The target is 7,8-dihydroneopterin aldolase from Gammaproteobacteria.

Target sequence: MDIVFVQGLKVDTVIGIYDWEKKIRQDIVLDIEMSSDIAAAAETDHIDQALNYKNVCKRVASFVRESKFELVETLAERICQIILNEFNVHWVKLKLNKGEAITGAEGVGVIIERSKS

Starting minibinder sequence: QSELEREREEMREALELVEEMLENSTYDEFIEALQRDNKFRRMLLYAHNDYISSGGDLSGYEEFDEELKRLIVEMMEAYIEMVRRAQQ

All structures and binding effects described here are computed predictions, not measurements.

## Variant 1: I52V and F64Y

In the starting binder, I52 on helix 3 rests against target Y18, and the loop residue F64 against target T103. Think of I52V with F64Y as a predicted upgrade to binding. The smaller V52 still reaches Y18, while Y64 keeps its contact with T103 and adds a hydrogen bond. Binder E7 also meets T103. The new hydroxyl may explain the gain, but neither mutation is tested alone. Both enter the running best.

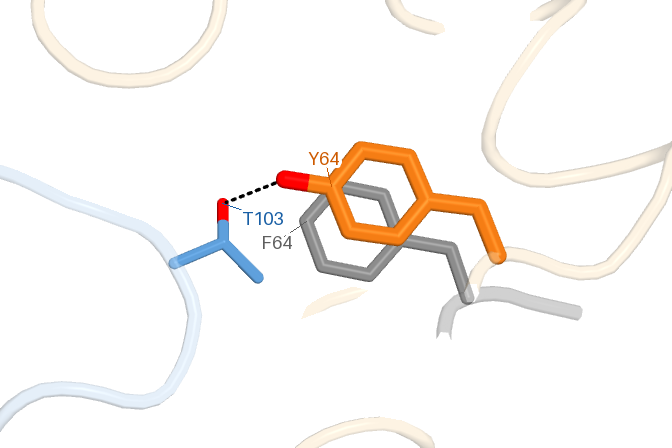
F64Y beside target T103, with the old side chain gray, the new one orange and the target blue. Each close-up shows one of several predicted models, with close polar atoms joined by dashes; the text counts only contacts that most of the models share.

## Variant 2: H48E and Y64T

Binder H48, on helix 3, lies against target Y18 and hydrogen-bonds to target W20, while binder Y64 engages target T103. With H48E and Y64T, the binder likely ranks far below the running best. It cannot be placed reliably on the target. Replacing rings with smaller polar groups plausibly removes needed packing, though either mutation could be responsible.

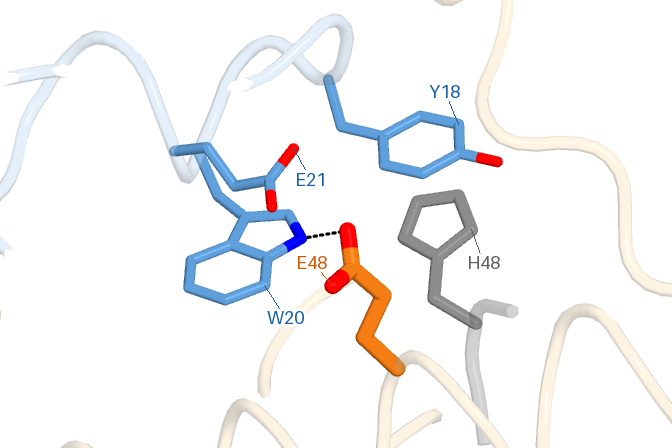
H48E with target Y18, W20 and E21.

## Variant 3: L45M

Consider L45M, which alters a helix 3 leucine nestled among target Y18, W20 and A101. It is predicted to hurt binding severely, and no dependable complex emerges. Methionine is also hydrophobic, but longer and more flexible, which suggests that this site selects for shape as well.

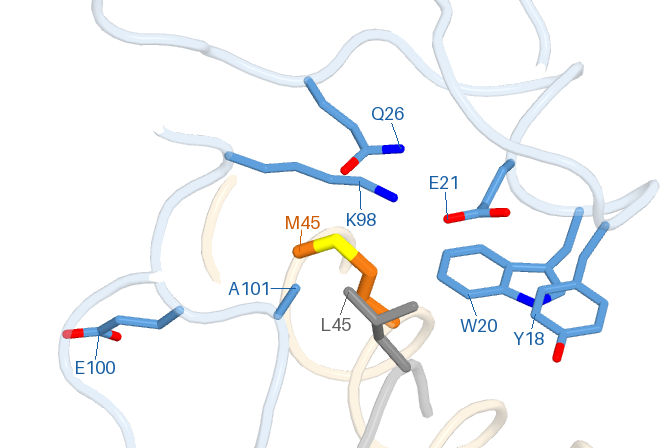
L45M with target Y18, W20, E21, Q26, K98, E100 and A101.

## Variant 4: L45V

L45V shortens the same binder leucine between target Y18, W20 and A101. Introduced into this binder, it is a large setback for predicted binding. The bound arrangement becomes uncertain. Valine branches closer to the backbone and probably cannot span the surface that leucine covers.

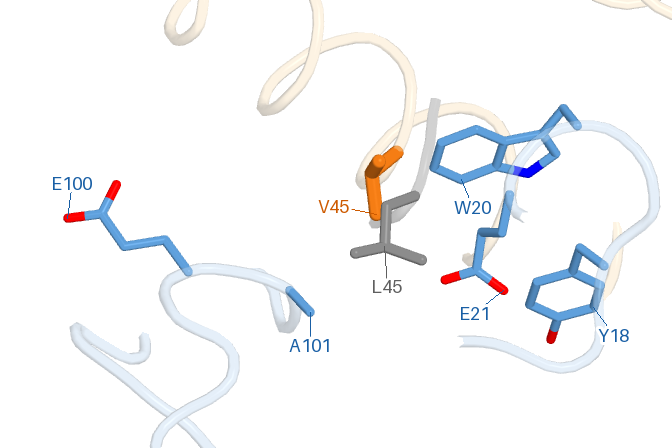
L45V with target Y18, W20, E21, E100 and A101.

## Variant 5: N38K

Binder N38, on helix 3, has no persistent contact with the target. The N38K variant shows improved predicted binding. The lysine finds no lasting partner either, although binder N49 now leans against target Y18. These contacts do not clearly explain the gain. N38K joins the running best.

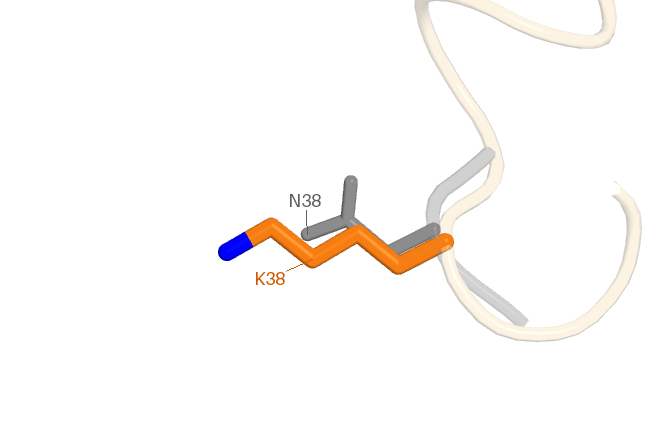
N38K, with no target residue near enough to draw.

## Variant 6: R41I

Binder R41, on helix 3, only grazes target W20 and I24. Think of R41I as a major downgrade to expected binding. No reliable binding mode remains, a larger effect than such light contacts explain. Arginine's reach or charge may matter.

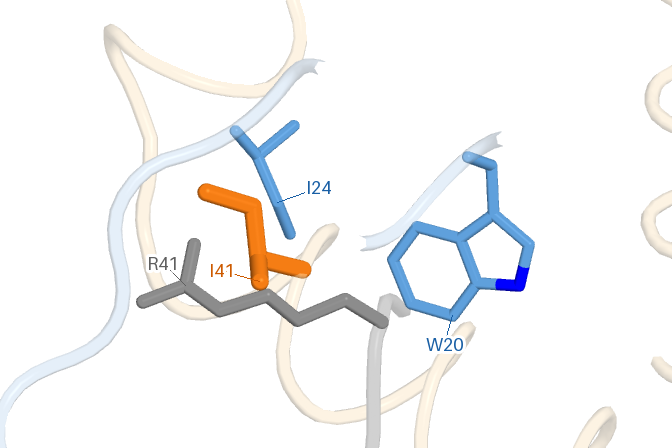
R41I with target W20 and I24.

## Variant 7: E3D

Binder E3 sits on helix 1 without a regular target partner. With E3D, the binder likely ranks alongside the running best. Aspartate is equally unengaged and keeps the negative charge, so the target presumably meets much the same surface. E3 is retained.

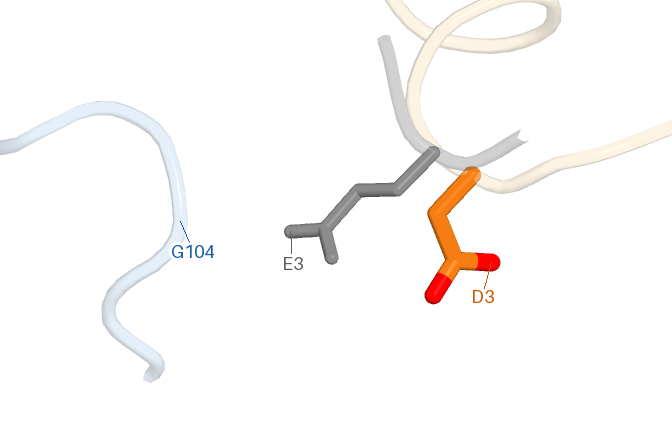
E3D with target G104.

## Variant 8: L34V

Now take L34V, which trims a helix 2 side chain in contact with target W20. It leaves predicted binding about the same. V34 touches target W20 and I24, while binder N49 loses contact with target I102. A smaller hydrophobic residue seems adequate here, but the running best keeps L34.

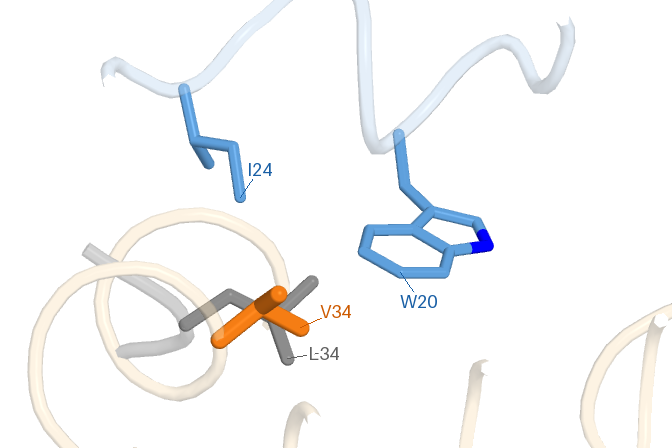
L34V with target W20 and I24.

## Variant 9: L34V and H48M

Binder L34 touches target W20, and binder H48 hydrogen-bonds to that tryptophan while resting against target Y18. Introduced together, L34V and H48M are a severe setback for modelled binding. The new contacts cannot be assigned with confidence. Since L34V alone is neutral, H48M is the likelier cause, perhaps because methionine lacks histidine's ring and hydrogen-bonding nitrogens.

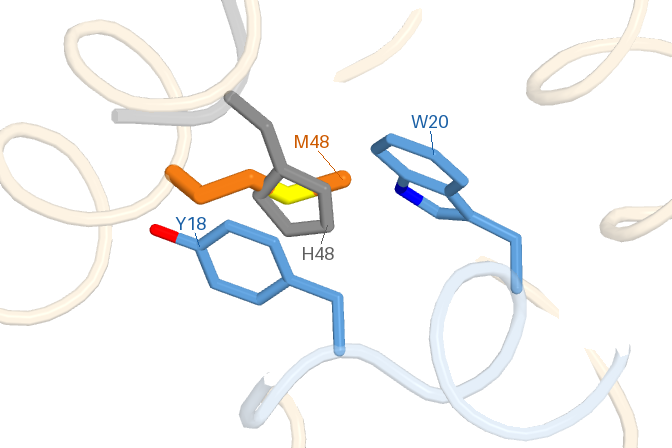
H48M laid onto the earlier design's pose, with target Y18 and W20.

## Variant 10: Y46W

Binder Y46, on helix 3, lies along target loop residues A101, I102 and T103. The Y46W variant shows essentially unchanged predicted binding. W46 merely brushes T103. Binder R42 loses its salt bridge to target E100, and binder N49 loses its hydrogen bond to the A101 backbone and its contact with I102. Why these losses cost so little is unclear. Y46 stays.

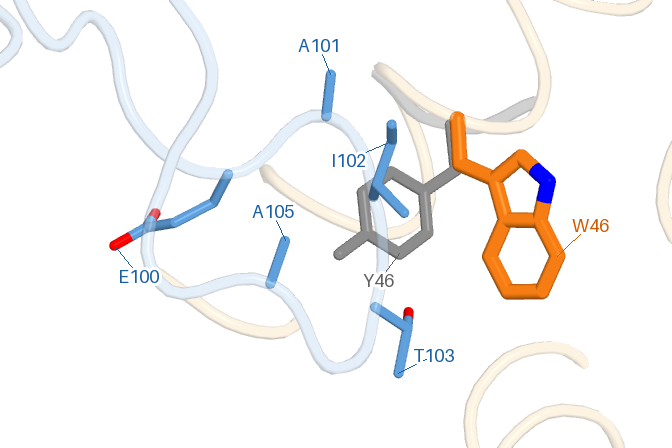
Y46W with target E100, A101, I102, T103 and A105.

## Variant 11: H48Y

H48Y places a larger ring where the binder's histidine meets target Y18 and hydrogen-bonds to target W20. With this mutation, the binder likely ranks far below the running best. Its position on the target is unresolved. Aromatic character alone appears insufficient: histidine's compact size and the placement of its nitrogens may be what glutamate, methionine and tyrosine all fail to supply.

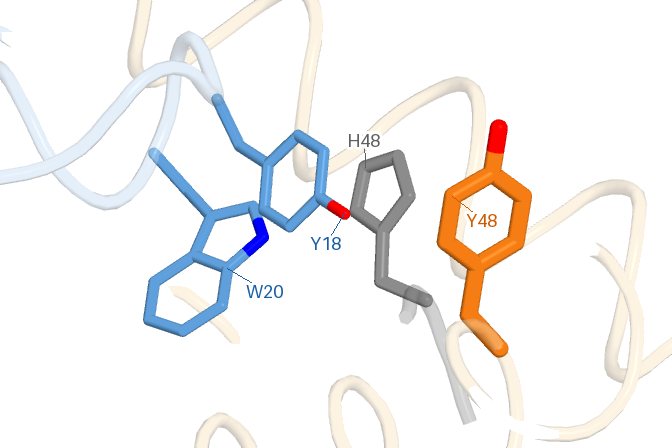
H48Y laid onto the earlier design's pose, with target Y18 and W20.

## Variant 12: E7K

Consider E7K, a charge reversal on helix 1, where the glutamate lightly touches target T103. It makes little difference to computed binding. K7 settles against T103, while binder N49 loses its packing against target Y18. The sign of the charge seems unimportant here, and the mutation is not carried forward.

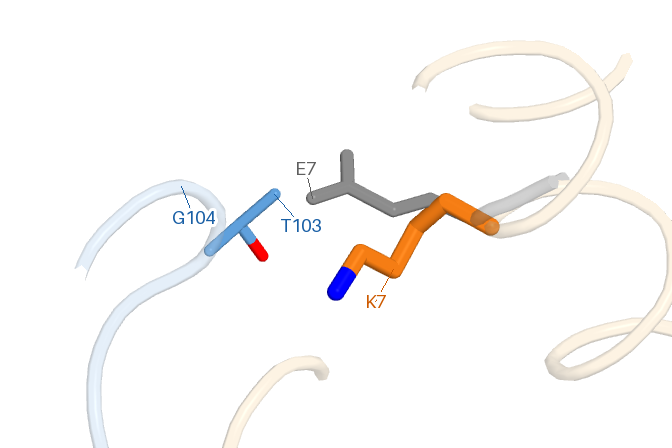
E7K with target T103 and G104.

## Variant 13: Y64W

Binder Y64 both rests against target T103 and hydrogen-bonds to it. Introduced into this binder, Y64W is a large predicted setback, leaving no trustworthy model of the complex. Tryptophan is bulkier and lacks the hydroxyl, so it probably cannot reproduce tyrosine's fit against the small, polar threonine.

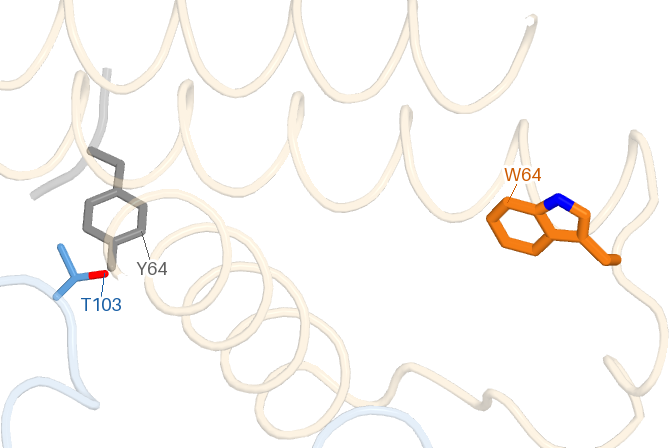
Y64W laid onto the earlier design's pose, with target T103.

## Variant 14: R41M

R41M puts a flexible, uncharged chain in place of the binder arginine that skims target W20 and I24. The variant shows sharply reduced predicted binding, with no well-defined placement. As isoleucine also fares poorly, hydrophobic contact seems unable to replace arginine's charged tip, although no contact reveals that group's role.

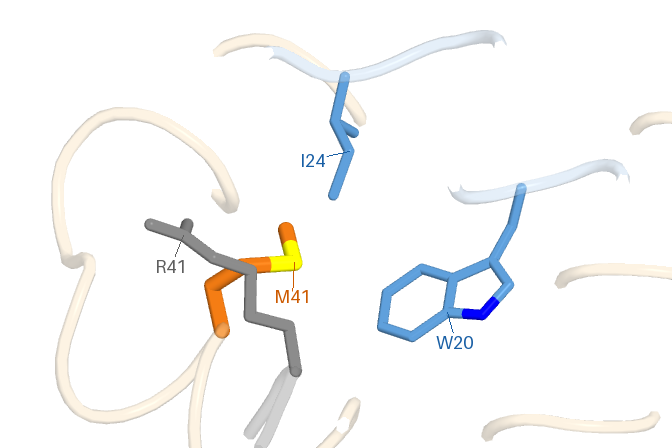
R41M with target W20 and I24.

## Variant 15: L45T

L45T brings a hydroxyl to the binder position between target Y18, W20 and A101. Think of it as a steep downgrade to predicted binding. The interface can no longer be modelled reliably. Threonine is short and polar, and the results with methionine and valine likewise suggest a need for leucine's particular hydrophobic shape.

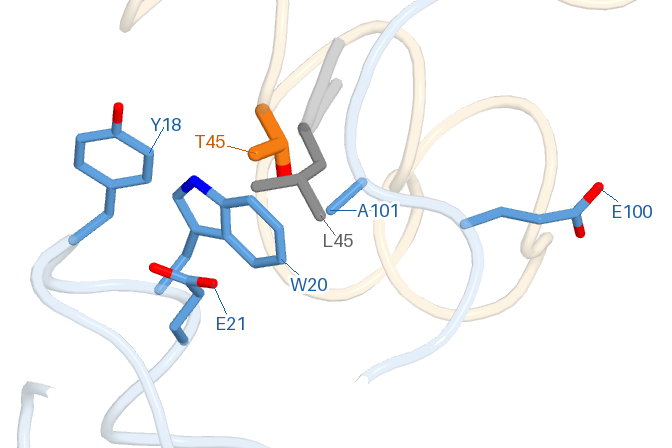
L45T laid onto the earlier design's pose, with target Y18, W20, E21, E100 and A101.

## Variant 16: Y27E

Binder Y27, on helix 2, hydrogen-bonds to target D19 and lies against target K23. With Y27E, the binder likely ranks far below the running best. E27 forms a salt bridge with K23, but the bond to D19 is gone. Binder K38 pairs with target D27 while approaching the like-charged target K10, and binder N49 and Y64 lose their packing against target I102 and T103, respectively. The new salt bridges apparently cannot make up for the lost ring and the disturbed interface.

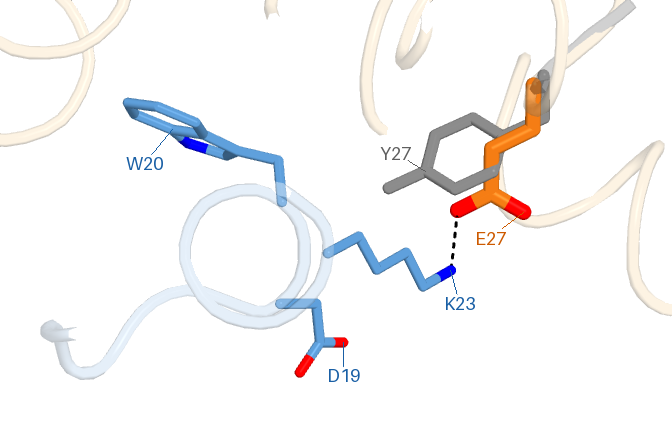
Y27E with target D19, W20 and K23.

## Variant 17: E7L

Now take E7L, which removes the charge from the binder residue that grazes target T103. It is predicted to help binding. L7 touches T103 just as lightly, and binder N49 loses its packing against target Y18, so the contacts offer no clear explanation. A neutral side chain may be easier to shield from water than glutamate or lysine. E7L joins the running best.

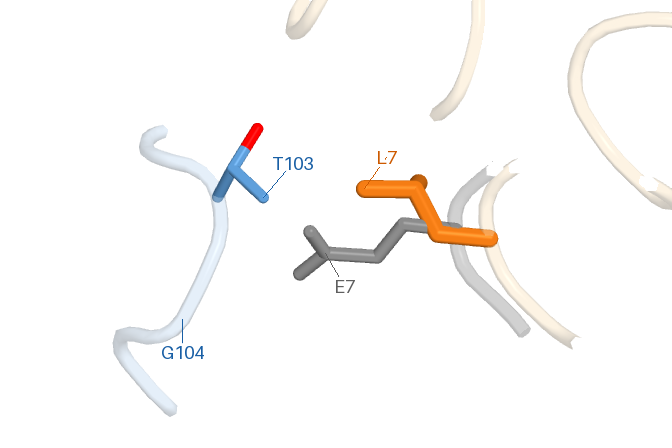
E7L with target T103 and G104.

## Variant 18: I31Q

Binder I31, on helix 2, sits against target W20 and K23. The I31Q variant shows greatly reduced predicted binding. Q31 reaches the same residues, but binder Y27 loses its hold on target D19 and K23. Added packing of binder L7 against target T103 and binder N49 against target Y18 does not compensate. Isoleucine probably suits the nonpolar face of W20 better and helps to position Y27.

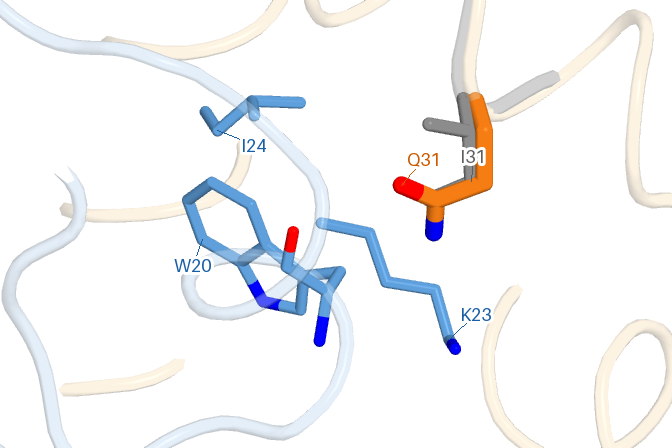
I31Q with target W20, K23 and I24.

## The resulting design

The best design overall is variant 17, which carries E7L, N38K, I52V and F64Y. It ranks far above the start in predicted binding, and its interface is modelled with confidence.

Final sequence: QSELERLREEMREALELVEEMLENSTYDEFIEALQRDKKFRRMLLYAHNDYVSSGGDLSGYEEYDEELKRLIVEMMEAYIEMVRRAQQ

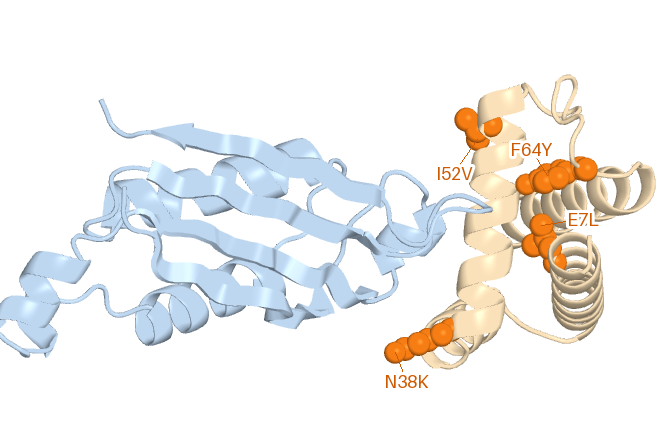
The final complex, with the target pale blue, the binder pale orange and side chains that differ from the start as orange spheres.

## What this target wants

The predictions favor a binder that fits closely around target Y18 and W20. Binder I31, L34, L44, L45 and Y79 give W20 a largely hydrophobic surround, V52 meets Y18, and H48 touches Y18 while hydrogen-bonding to W20. Leucine is preferred at binder position 45, histidine at 48 and isoleucine at 31, whereas 34 also accepts valine.

On one flank, binder Y27 hydrogen-bonds to target D19, and binder Q35 to the backbone of target R25. On the other, binder R42, Y46, N49 and Y64 engage the target loop from E100 to T103 through charge pairing, packing and hydrogen bonds. Tyrosine is favored at binder position 64, while 46 tolerates tryptophan. The predictions also prefer arginine at 41, lysine at 38 and leucine at 7, despite little direct contact.

The changes to avoid, by these predictions, are reshaping L45, replacing H48 or R41, enlarging Y64, and trading the packing of Y27 or I31 for an acidic or polar side chain.